# Mutations in a nanobody modelled against an Rrf2 family transcriptional regulator

Target, from unclassified Candidatus Omnitrophota: MKISAKTEYACQALLELALHWPKVEPVQINTIADKHKISLKFLPHILLQLKQFGYVESSRGQKGGYLLAKSPKEISLVDVVTHFNDLKIKGPVQRSKGKVGNVLAAIWEETDQVLLNHLKNINFEDIAQRERKLTKIPMYTI

Starting nanobody: QVQLQESGGGLVQPGGSLRLSCAASGTILRLHATGWYRQAPGKERELVASIAKGGSTGYAESVEGRFTISRDNVKNTLYLQMNSLKPEDTAMYYCRDARYGSWGQGTQVTVSS

The two are predicted to dock like this:
Amino acid sequence: MKISAKTEYACQALLELALHWPKVEPVQINTIADKHKISLKFLPHILLQLKQFGYVESSRGQKGGYLLAKSPKEISLVDVVTHFNDLKIKGPVQRSKGKVGNVLAAIWEETDQVLLNHLKNINFEDIAQRERKLTKIPMYTI
Amino acid sequence: QVQLQESGGGLVQPGGSLRLSCAASGTILRLHATGWYRQAPGKERELVASIAKGGSTGYAESVEGRFTISRDNVKNTLYLQMNSLKPEDTAMYYCRDARYGSWGQGTQVTVSS
Repeated sequence: MKISAKTEYACQALLELALHWPKVEPVQINTIADKHKISLKFLPHILLQLKQFGYVESSRGQKGGYLLAKSPKEISLVDVVTHFNDLKIKGPVQRSKGKVGNVLAAIWEETDQVLLNHLKNINFEDIAQRERKLTKIPMYTI
Repeated sequence: QVQLQESGGGLVQPGGSLRLSCAASGTILRLHATGWYRQAPGKERELVASIAKGGSTGYAESVEGRFTISRDNVKNTLYLQMNSLKPEDTAMYYCRDARYGSWGQGTQVTVSS
């Protein structure tokens, strides 16, 4: 499975906001960009899309900034990836239209379902908790 | 211009309950993302609970299951129902809206035997 850079940046932006949840202080765009090495040329568009999808709110009362629009428990990884049209799990052309046979098409379909079920079980609270563990346990010294 | 005023604090025994209120006034008819913060003596101010504009709630781990944040959009009022209070909940409690950066006077909650 291959995730576009745009989708990866969207997930990184959501992760940063999830790390601030449930605080109500808006997170500035420069903070998101600096922590996750995202170009300021791309990040405003990504945040706009996340707002349009209902994941993010912007606030104007405090020099502009961003918050999650809902709990990270309610933001599944599969839904985010799907909104960016990046969930492409199909294998090579040989399984399309049944030209390879029903058995192989069934196997690929089962494989796709395993990947979907895995992604469905991951929300941005899960991702934030994993990030907090990693930053408290030095990975490079183990 | 929105003004936020906290009320409902007081002295209560461990295991008791209090309901805090945060009234908004001025020309703003609807609160945005709002939350309750607290500051104990000698500690930094910390978030206790928040509610997003759309109604999704979040809680600090230390109060989850005991405190309930709610909002009345008609009255522009934020509430914090605090149950099963513990001495460590003793603090000055403040409300804040995401758009307005000023802190109010707060309301004192004291939990002691």

The target site comprises strand residues Glu57 to Ser59 and Leu67, with loop residues Trp21 to Pro26, Arg60, Lys63, Gly64, Ala69 to Ser71 and Glu74. Nanobody numbering is sequential, and all mutations are in the nanobody. The structures and binding changes are computed, not measured. Each design is compared with the best so far, the working design. Initially this is the starting nanobody, which has no reliably modelled binding position.

## T34S

T34S is predicted to be neutral for binding. Removing a methyl group in CDR1 leaves the nanobody's placement uncertain, and the mutation is not kept.

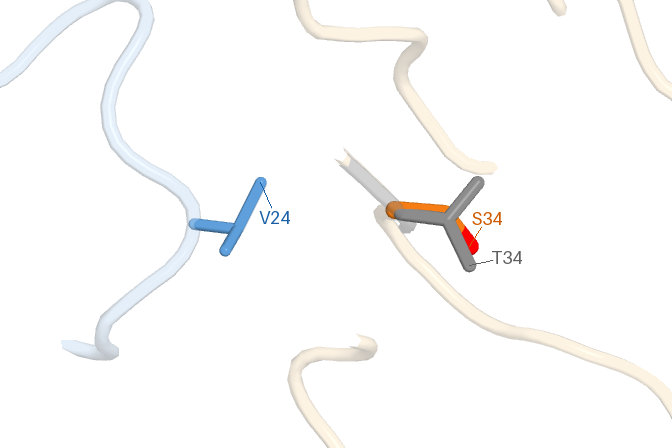
T34S near target Val24, with the old side chain gray, the new one orange and target residues blue. Here and below, any dashes link polar atoms that lie close in one sampled model; some don't hold up in repeat predictions, and the text doesn't count them.

## S56T

The S56T variant is predicted to bind less avidly than the working design and is dropped. It adds a methyl group in CDR2, but neither version docks reliably, so contacts cannot explain the loss.

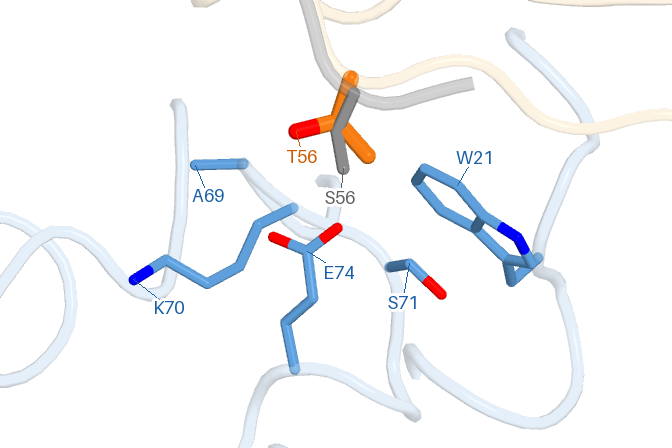
S56T with target Trp21, Lys70, Ser71 and Glu74.

## A52M+S56M+T57F+R96Y

Predicted binding after A52M+S56M+T57F+R96Y is about the same. Three larger hydrophobic residues in CDR2 and an aromatic one in CDR3 yield no settled interface, and none is retained.

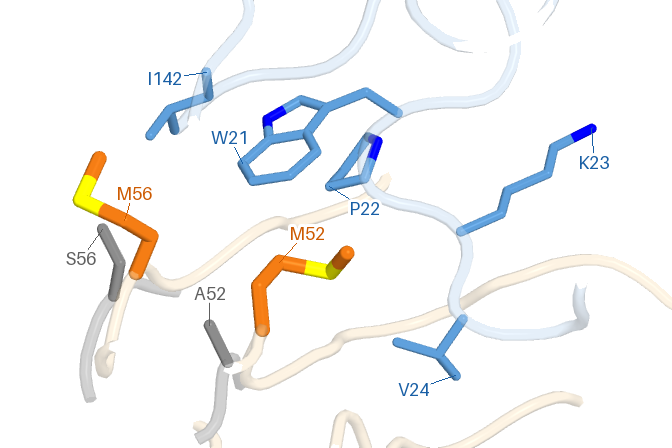
S56M and A52M near target Trp21 to Val24, with the old binder laid onto the new pose.

## T34Y+G58K+A98L+Y100F

T34Y+G58K+A98L+Y100F shifts predicted binding unfavorably and is discarded. The mutations span all three CDRs and mostly add bulk, but without a dependable pose the cause is unclear.

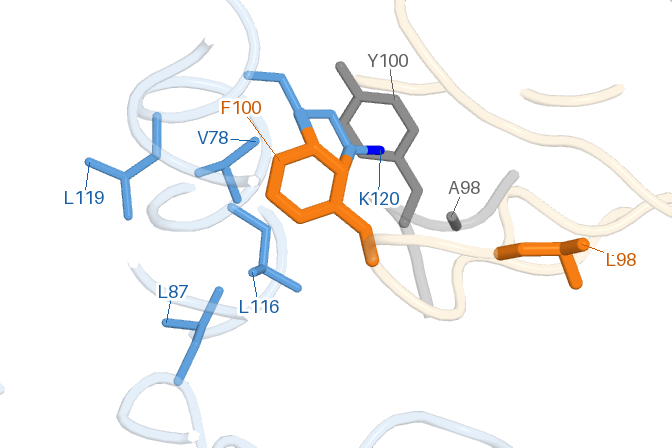
A98L and Y100F near target Val78, Leu87 and Leu116, with the old binder laid onto the new pose.

## A33M

A33M rates as a large gain in predicted binding and becomes the working design. The nanobody now adopts a defined position, with Met33 in CDR1 lying against target Trp21, Pro22, Val24 and Leu67 and its backbone hydrogen bonding to target Glu57. The long, flexible side chain plausibly reaches across this hydrophobic patch as alanine cannot.

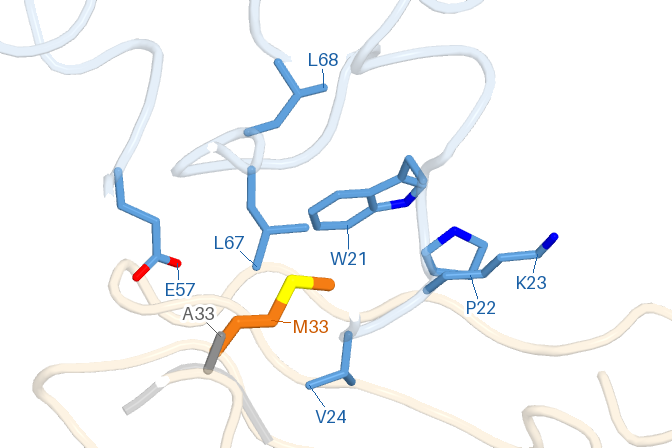
A33M with target Trp21, Pro22, Val24, Glu57 and Leu67.

## M33V+T34F+S56N+A98M

The M33V+T34F+S56N+A98M variant is expected to bind far less avidly and is rejected. The defined pose disappears. Valine shortens the side chain on the hydrophobic patch, positions 34 and 98 grow beside target Val24, and asparagine replaces a serine hydrogen bonded to target Ser71 and Glu74. Any of these could contribute.

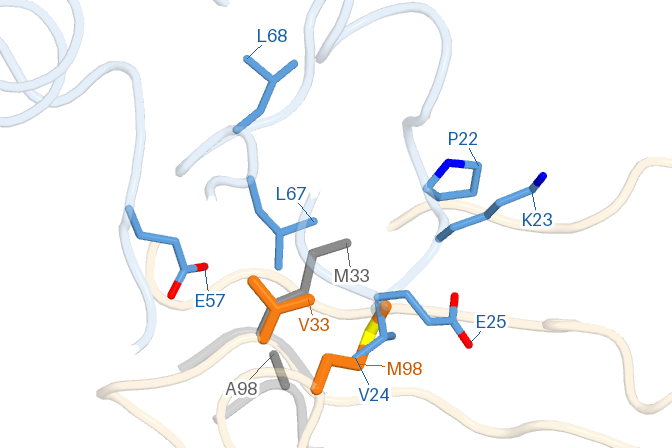
M33V and A98M near target Val24, Glu57 and Leu67, with the variant laid onto the earlier pose.

## S50Y+S56Y+T57V+R99W

Modelled binding after S50Y+S56Y+T57V+R99W is much weaker, and the set is dropped. In the working design, Ser50 and Ser56 hydrogen bond to the backbone of target Pro22 and Ser71, respectively. Tyrosines may not fit these close approaches, although the other mutations could also explain why the nanobody no longer docks reliably.

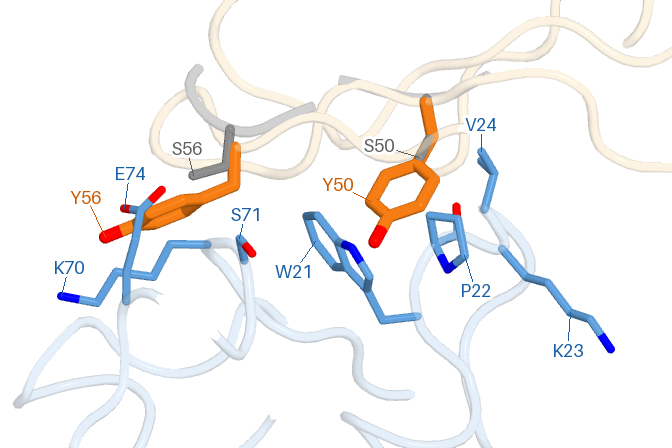
S56Y and S50Y near target Trp21, Pro22, Ser71 and Glu74, with the variant laid onto the earlier pose.

## S56T in the A33M background

Placed in the current working design, S56T sharply reduces predicted binding and is again discarded. Ser56 nestles against target Trp21, Lys70 and Ser71, hydrogen bonding to the Ser71 backbone and to Glu74. Threonine retains a hydroxyl yet loses the defined pose, suggesting little room for a branch next to the backbone.

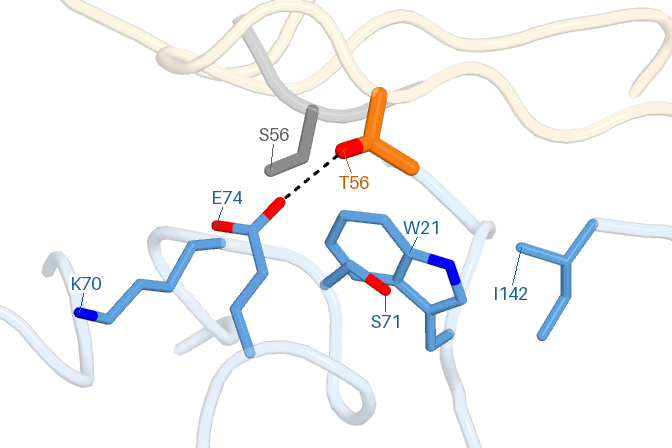
S56T with target Trp21, Lys70, Ser71 and Glu74.

## R30S+M33A+T34V+R99K

R30S+M33A+T34V+R99K is neutral in the prediction and is not adopted. Of the hydrophobic patch, Ala33 reaches only Val24, though its backbone bond to target Glu57 survives. Lys99 only grazes target Ser59 and Arg60, easing a close approach of positive charges, while nanobody Lys53 and Arg96 gain contacts with target Glu57 and Val24. These changes may compensate, so methionine is not indispensable in every background.

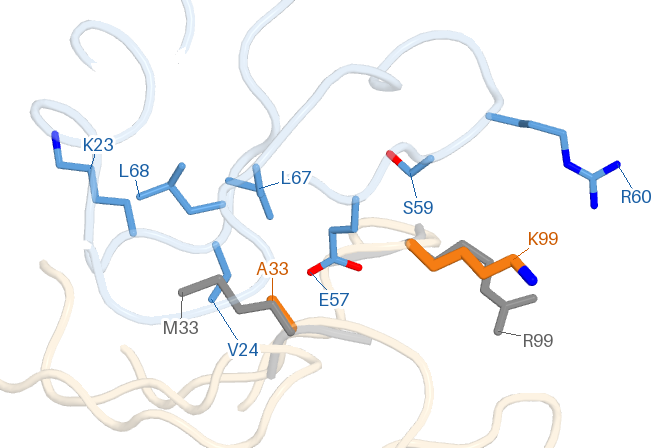
M33A and R99K with target Val24, Glu57, Ser59, Arg60 and Leu67.

## H32D

The H32D variant is predicted to bind less avidly and is not kept. His32 in CDR1 lightly touches target Glu57, whereas aspartate makes no lasting contact, perhaps because the two carboxylates repel. The Met33 backbone bond to Glu57 is also lost, as is the packing of nanobody Tyr37 and Arg96 against target Glu25.

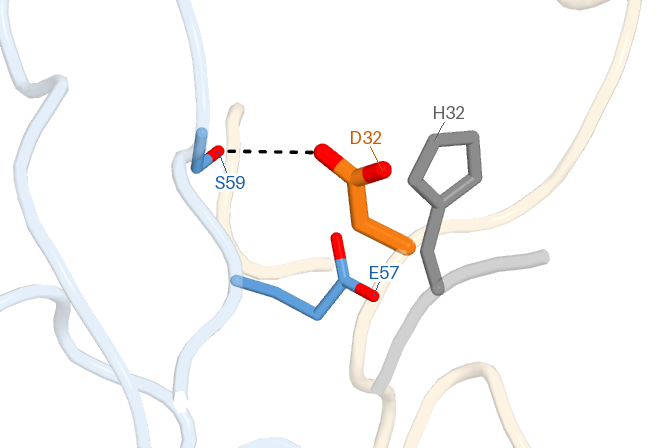
H32D with target Glu57 and Ser59.

## G58Y

Predicted binding after G58Y is stronger, and the mutation joins the working design. Gly58 in CDR2 only brushes target Trp21 and Pro22, whereas tyrosine rests on Pro22, a commonly favorable pairing of rings. Nanobody His32 also gains a hydrogen bond to target Glu57 while Tyr37 loses one to target Glu25, so the benefit may reflect a wider adjustment.

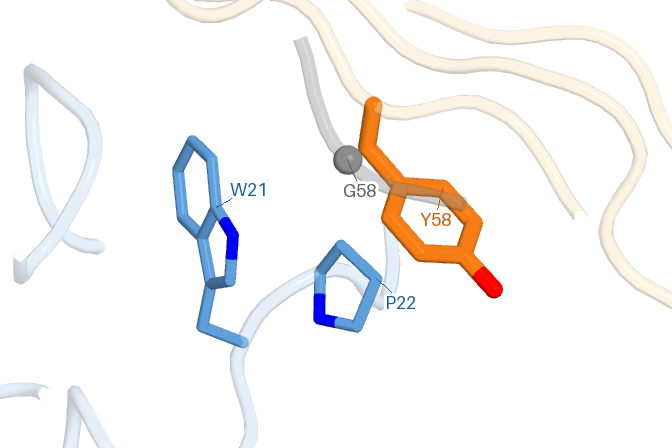
G58Y with target Trp21 and Pro22.

## S56D

S56D moves predicted binding in an unfavorable direction and is set aside. Aspartate keeps the hydrogen bond to the target Ser71 backbone but gives up the Trp21 contact and the bond to Glu74, an acidic residue that may repel it. Nanobody Ala98 also loses contact with target Leu67.

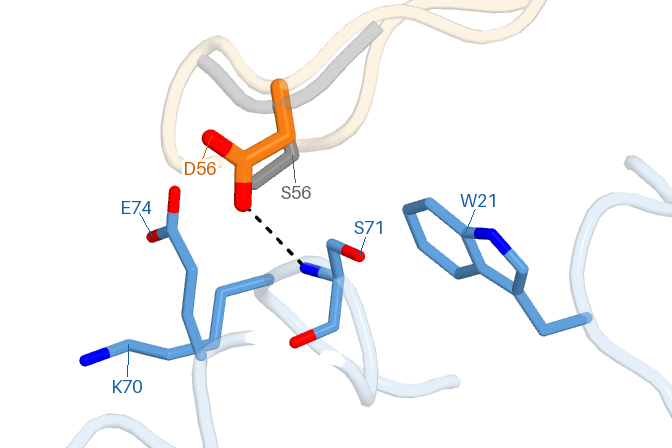
S56D with target Trp21, Lys70, Ser71 and Glu74.

## H32F+M33I+A52I+R99L

H32F+M33I+A52I+R99L counts as a large predicted loss and is rejected. No dependable pose remains. Phenylalanine cannot replace the His32 hydrogen bond to target Glu57, isoleucines introduce branching at two positions touching target Trp21, and leucine replaces an arginine lying against target Ser59. Their separate effects are unresolved.

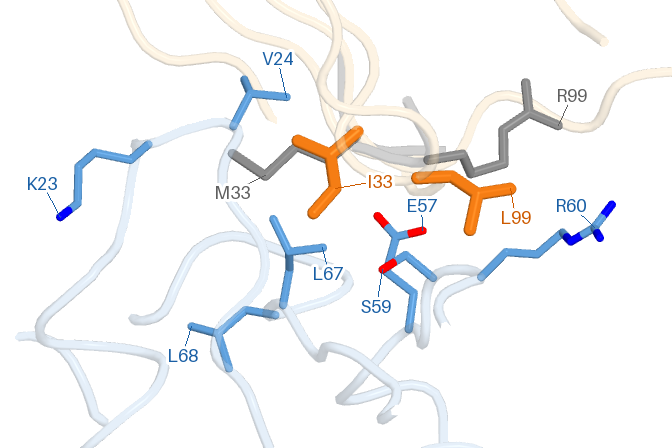
M33I and R99L near target Val24, Glu57, Ser59 and Leu67, with the variant laid onto the earlier pose.

## R99K

The R99K variant is expected to bind less avidly and is dropped. Arg99 in CDR3 now lies against target Ser59. Lysine keeps that contact but also approaches target Arg60, where repulsion between positive charges may account for the decline.

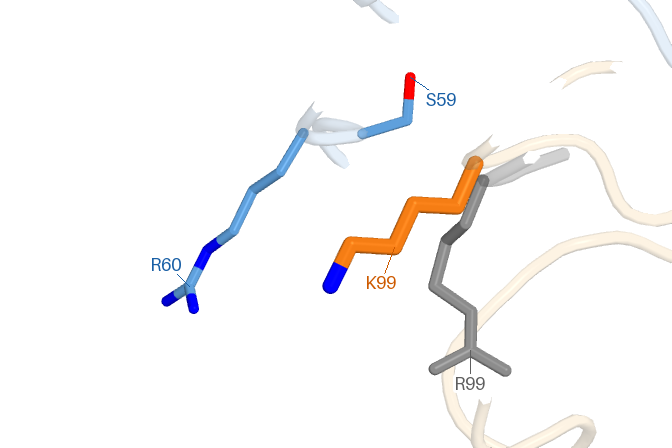
R99K with target Ser59 and Arg60.

## S56G

Computed binding after S56G is much weaker, so serine stays. Glycine forms neither hydrogen bond and only skims target Trp21, Ser71 and Glu74. This part of the site appears to need a side chain that supplies both packing and a polar contact.

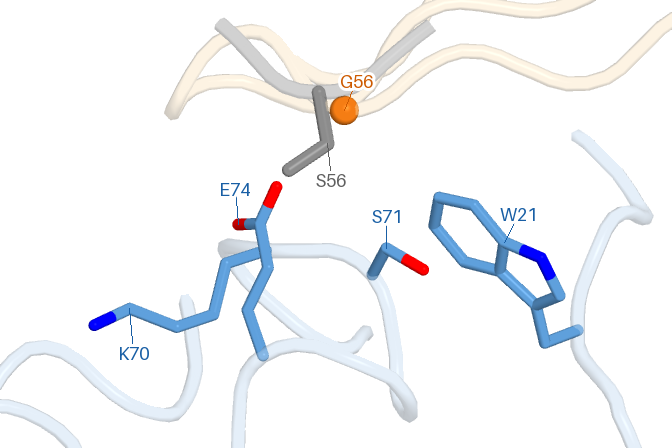
S56G with target Trp21, Lys70, Ser71 and Glu74.

## G54S+S56D+A98G+R99K

Introduced together, G54S+S56D+A98G+R99K shifts predicted binding favorably, and all four mutations are carried forward. Ser54 preserves the backbone-to-backbone hydrogen bond with target Ala69, adds another through its hydroxyl and contacts target Lys70. Asp56 still bonds to the target Ser71 backbone.

In CDR3, Gly98 sits more loosely against target Leu67 than alanine does, Lys99 bonds through its backbone to target Ser59 without crowding Arg60, and Tyr100 reaches target Lys63. S56D and R99K are each unfavorable alone, so their effects seem to depend on context, and no single mutation can be credited.

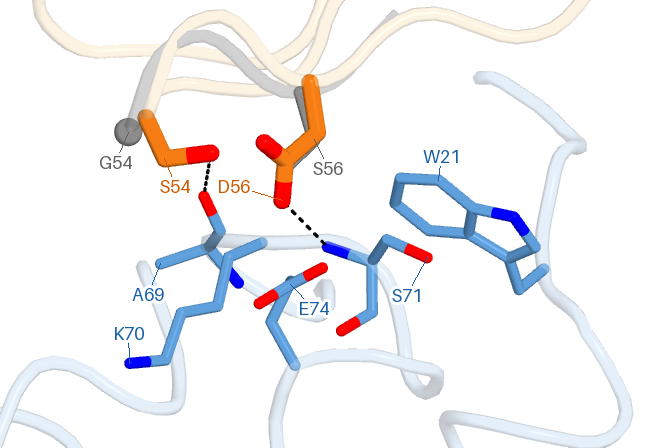
S56D and G54S with target Trp21, Ala69, Lys70, Ser71 and Glu74.

## Y58G

Y58G is judged neutral for predicted binding, and Tyr58 stays. The ring's packing on target Pro22 is lost, but nanobody Leu47 regains contact with target Lys23, and Gly98 and Lys99 gain backbone hydrogen bonds to target Ser59 and Arg60. These may offset the loss, making tyrosine dispensable in this background.

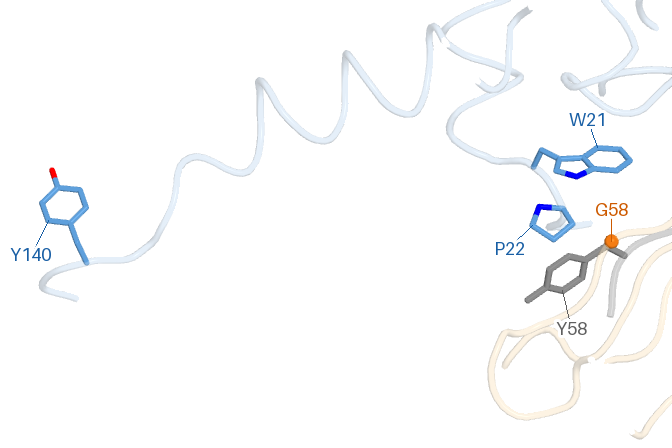
Y58G with target Trp21 and Pro22.

## M33I

The M33I variant is predicted to bind far less avidly and is discarded. Isoleucine retains target Trp21, Val24, Leu67 and the backbone bond to Glu57, but no longer reaches Pro22 or Lys23. Lys99 now crowds target Arg60, and Tyr100 leaves target Lys63 and Gly64. Since alanine is tolerated in an earlier combination, branching may matter as well as reach.

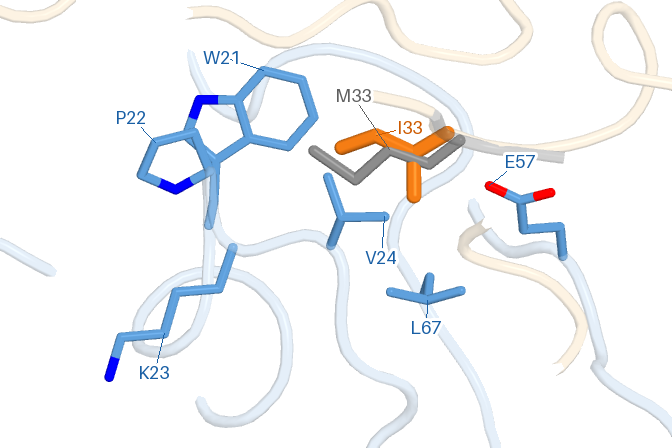
M33I with target Trp21 to Val24, Glu57 and Leu67.

## Final design and preferences of the target

The best design is A33M+G54S+S56D+G58Y+A98G+R99K, which has a confidently modelled interface and is predicted to bind far better than the starting nanobody.

Final sequence: QVQLQESGGGLVQPGGSLRLSCAASGTILRLHMTGWYRQAPGKERELVASIAKSGDTYYAESVEGRFTISRDNVKNTLYLQMNSLKPEDTAMYYCRDGKYGSWGQGTQVTVSS

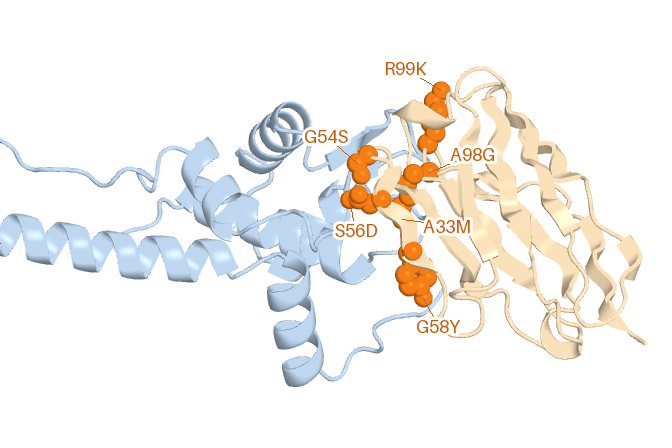
The final complex, with the target pale blue, the nanobody pale orange and side chains that differ from the start as orange spheres.

The predictions favor a flexible, unbranched hydrophobic side chain at nanobody position 33, where methionine spans target Trp21 to Val24 and Leu67. Beside it, histidine at 32 suits target Glu57. Framework Tyr37 and CDR3 Arg96 hydrogen bond to the target Val24 backbone, while Lys99 and Tyr100 extend the interface to target Ser59, Lys63 and Gly64.

In CDR2, the models favor small polar residues that bond to the target backbone: Ser50 at Pro22, Ser54 at Ala69, and serine at 56 against Ser71, with aspartate there favored only in combination. Tyrosine at 58, over target Pro22, helps in one background and is optional in another.

The predictions disfavor isoleucine at 33, aspartate at 32, threonine or glycine at 56, and probably a positive charge pressed against target Arg60. None of the combinations that add several bulky hydrophobic residues improves predicted binding.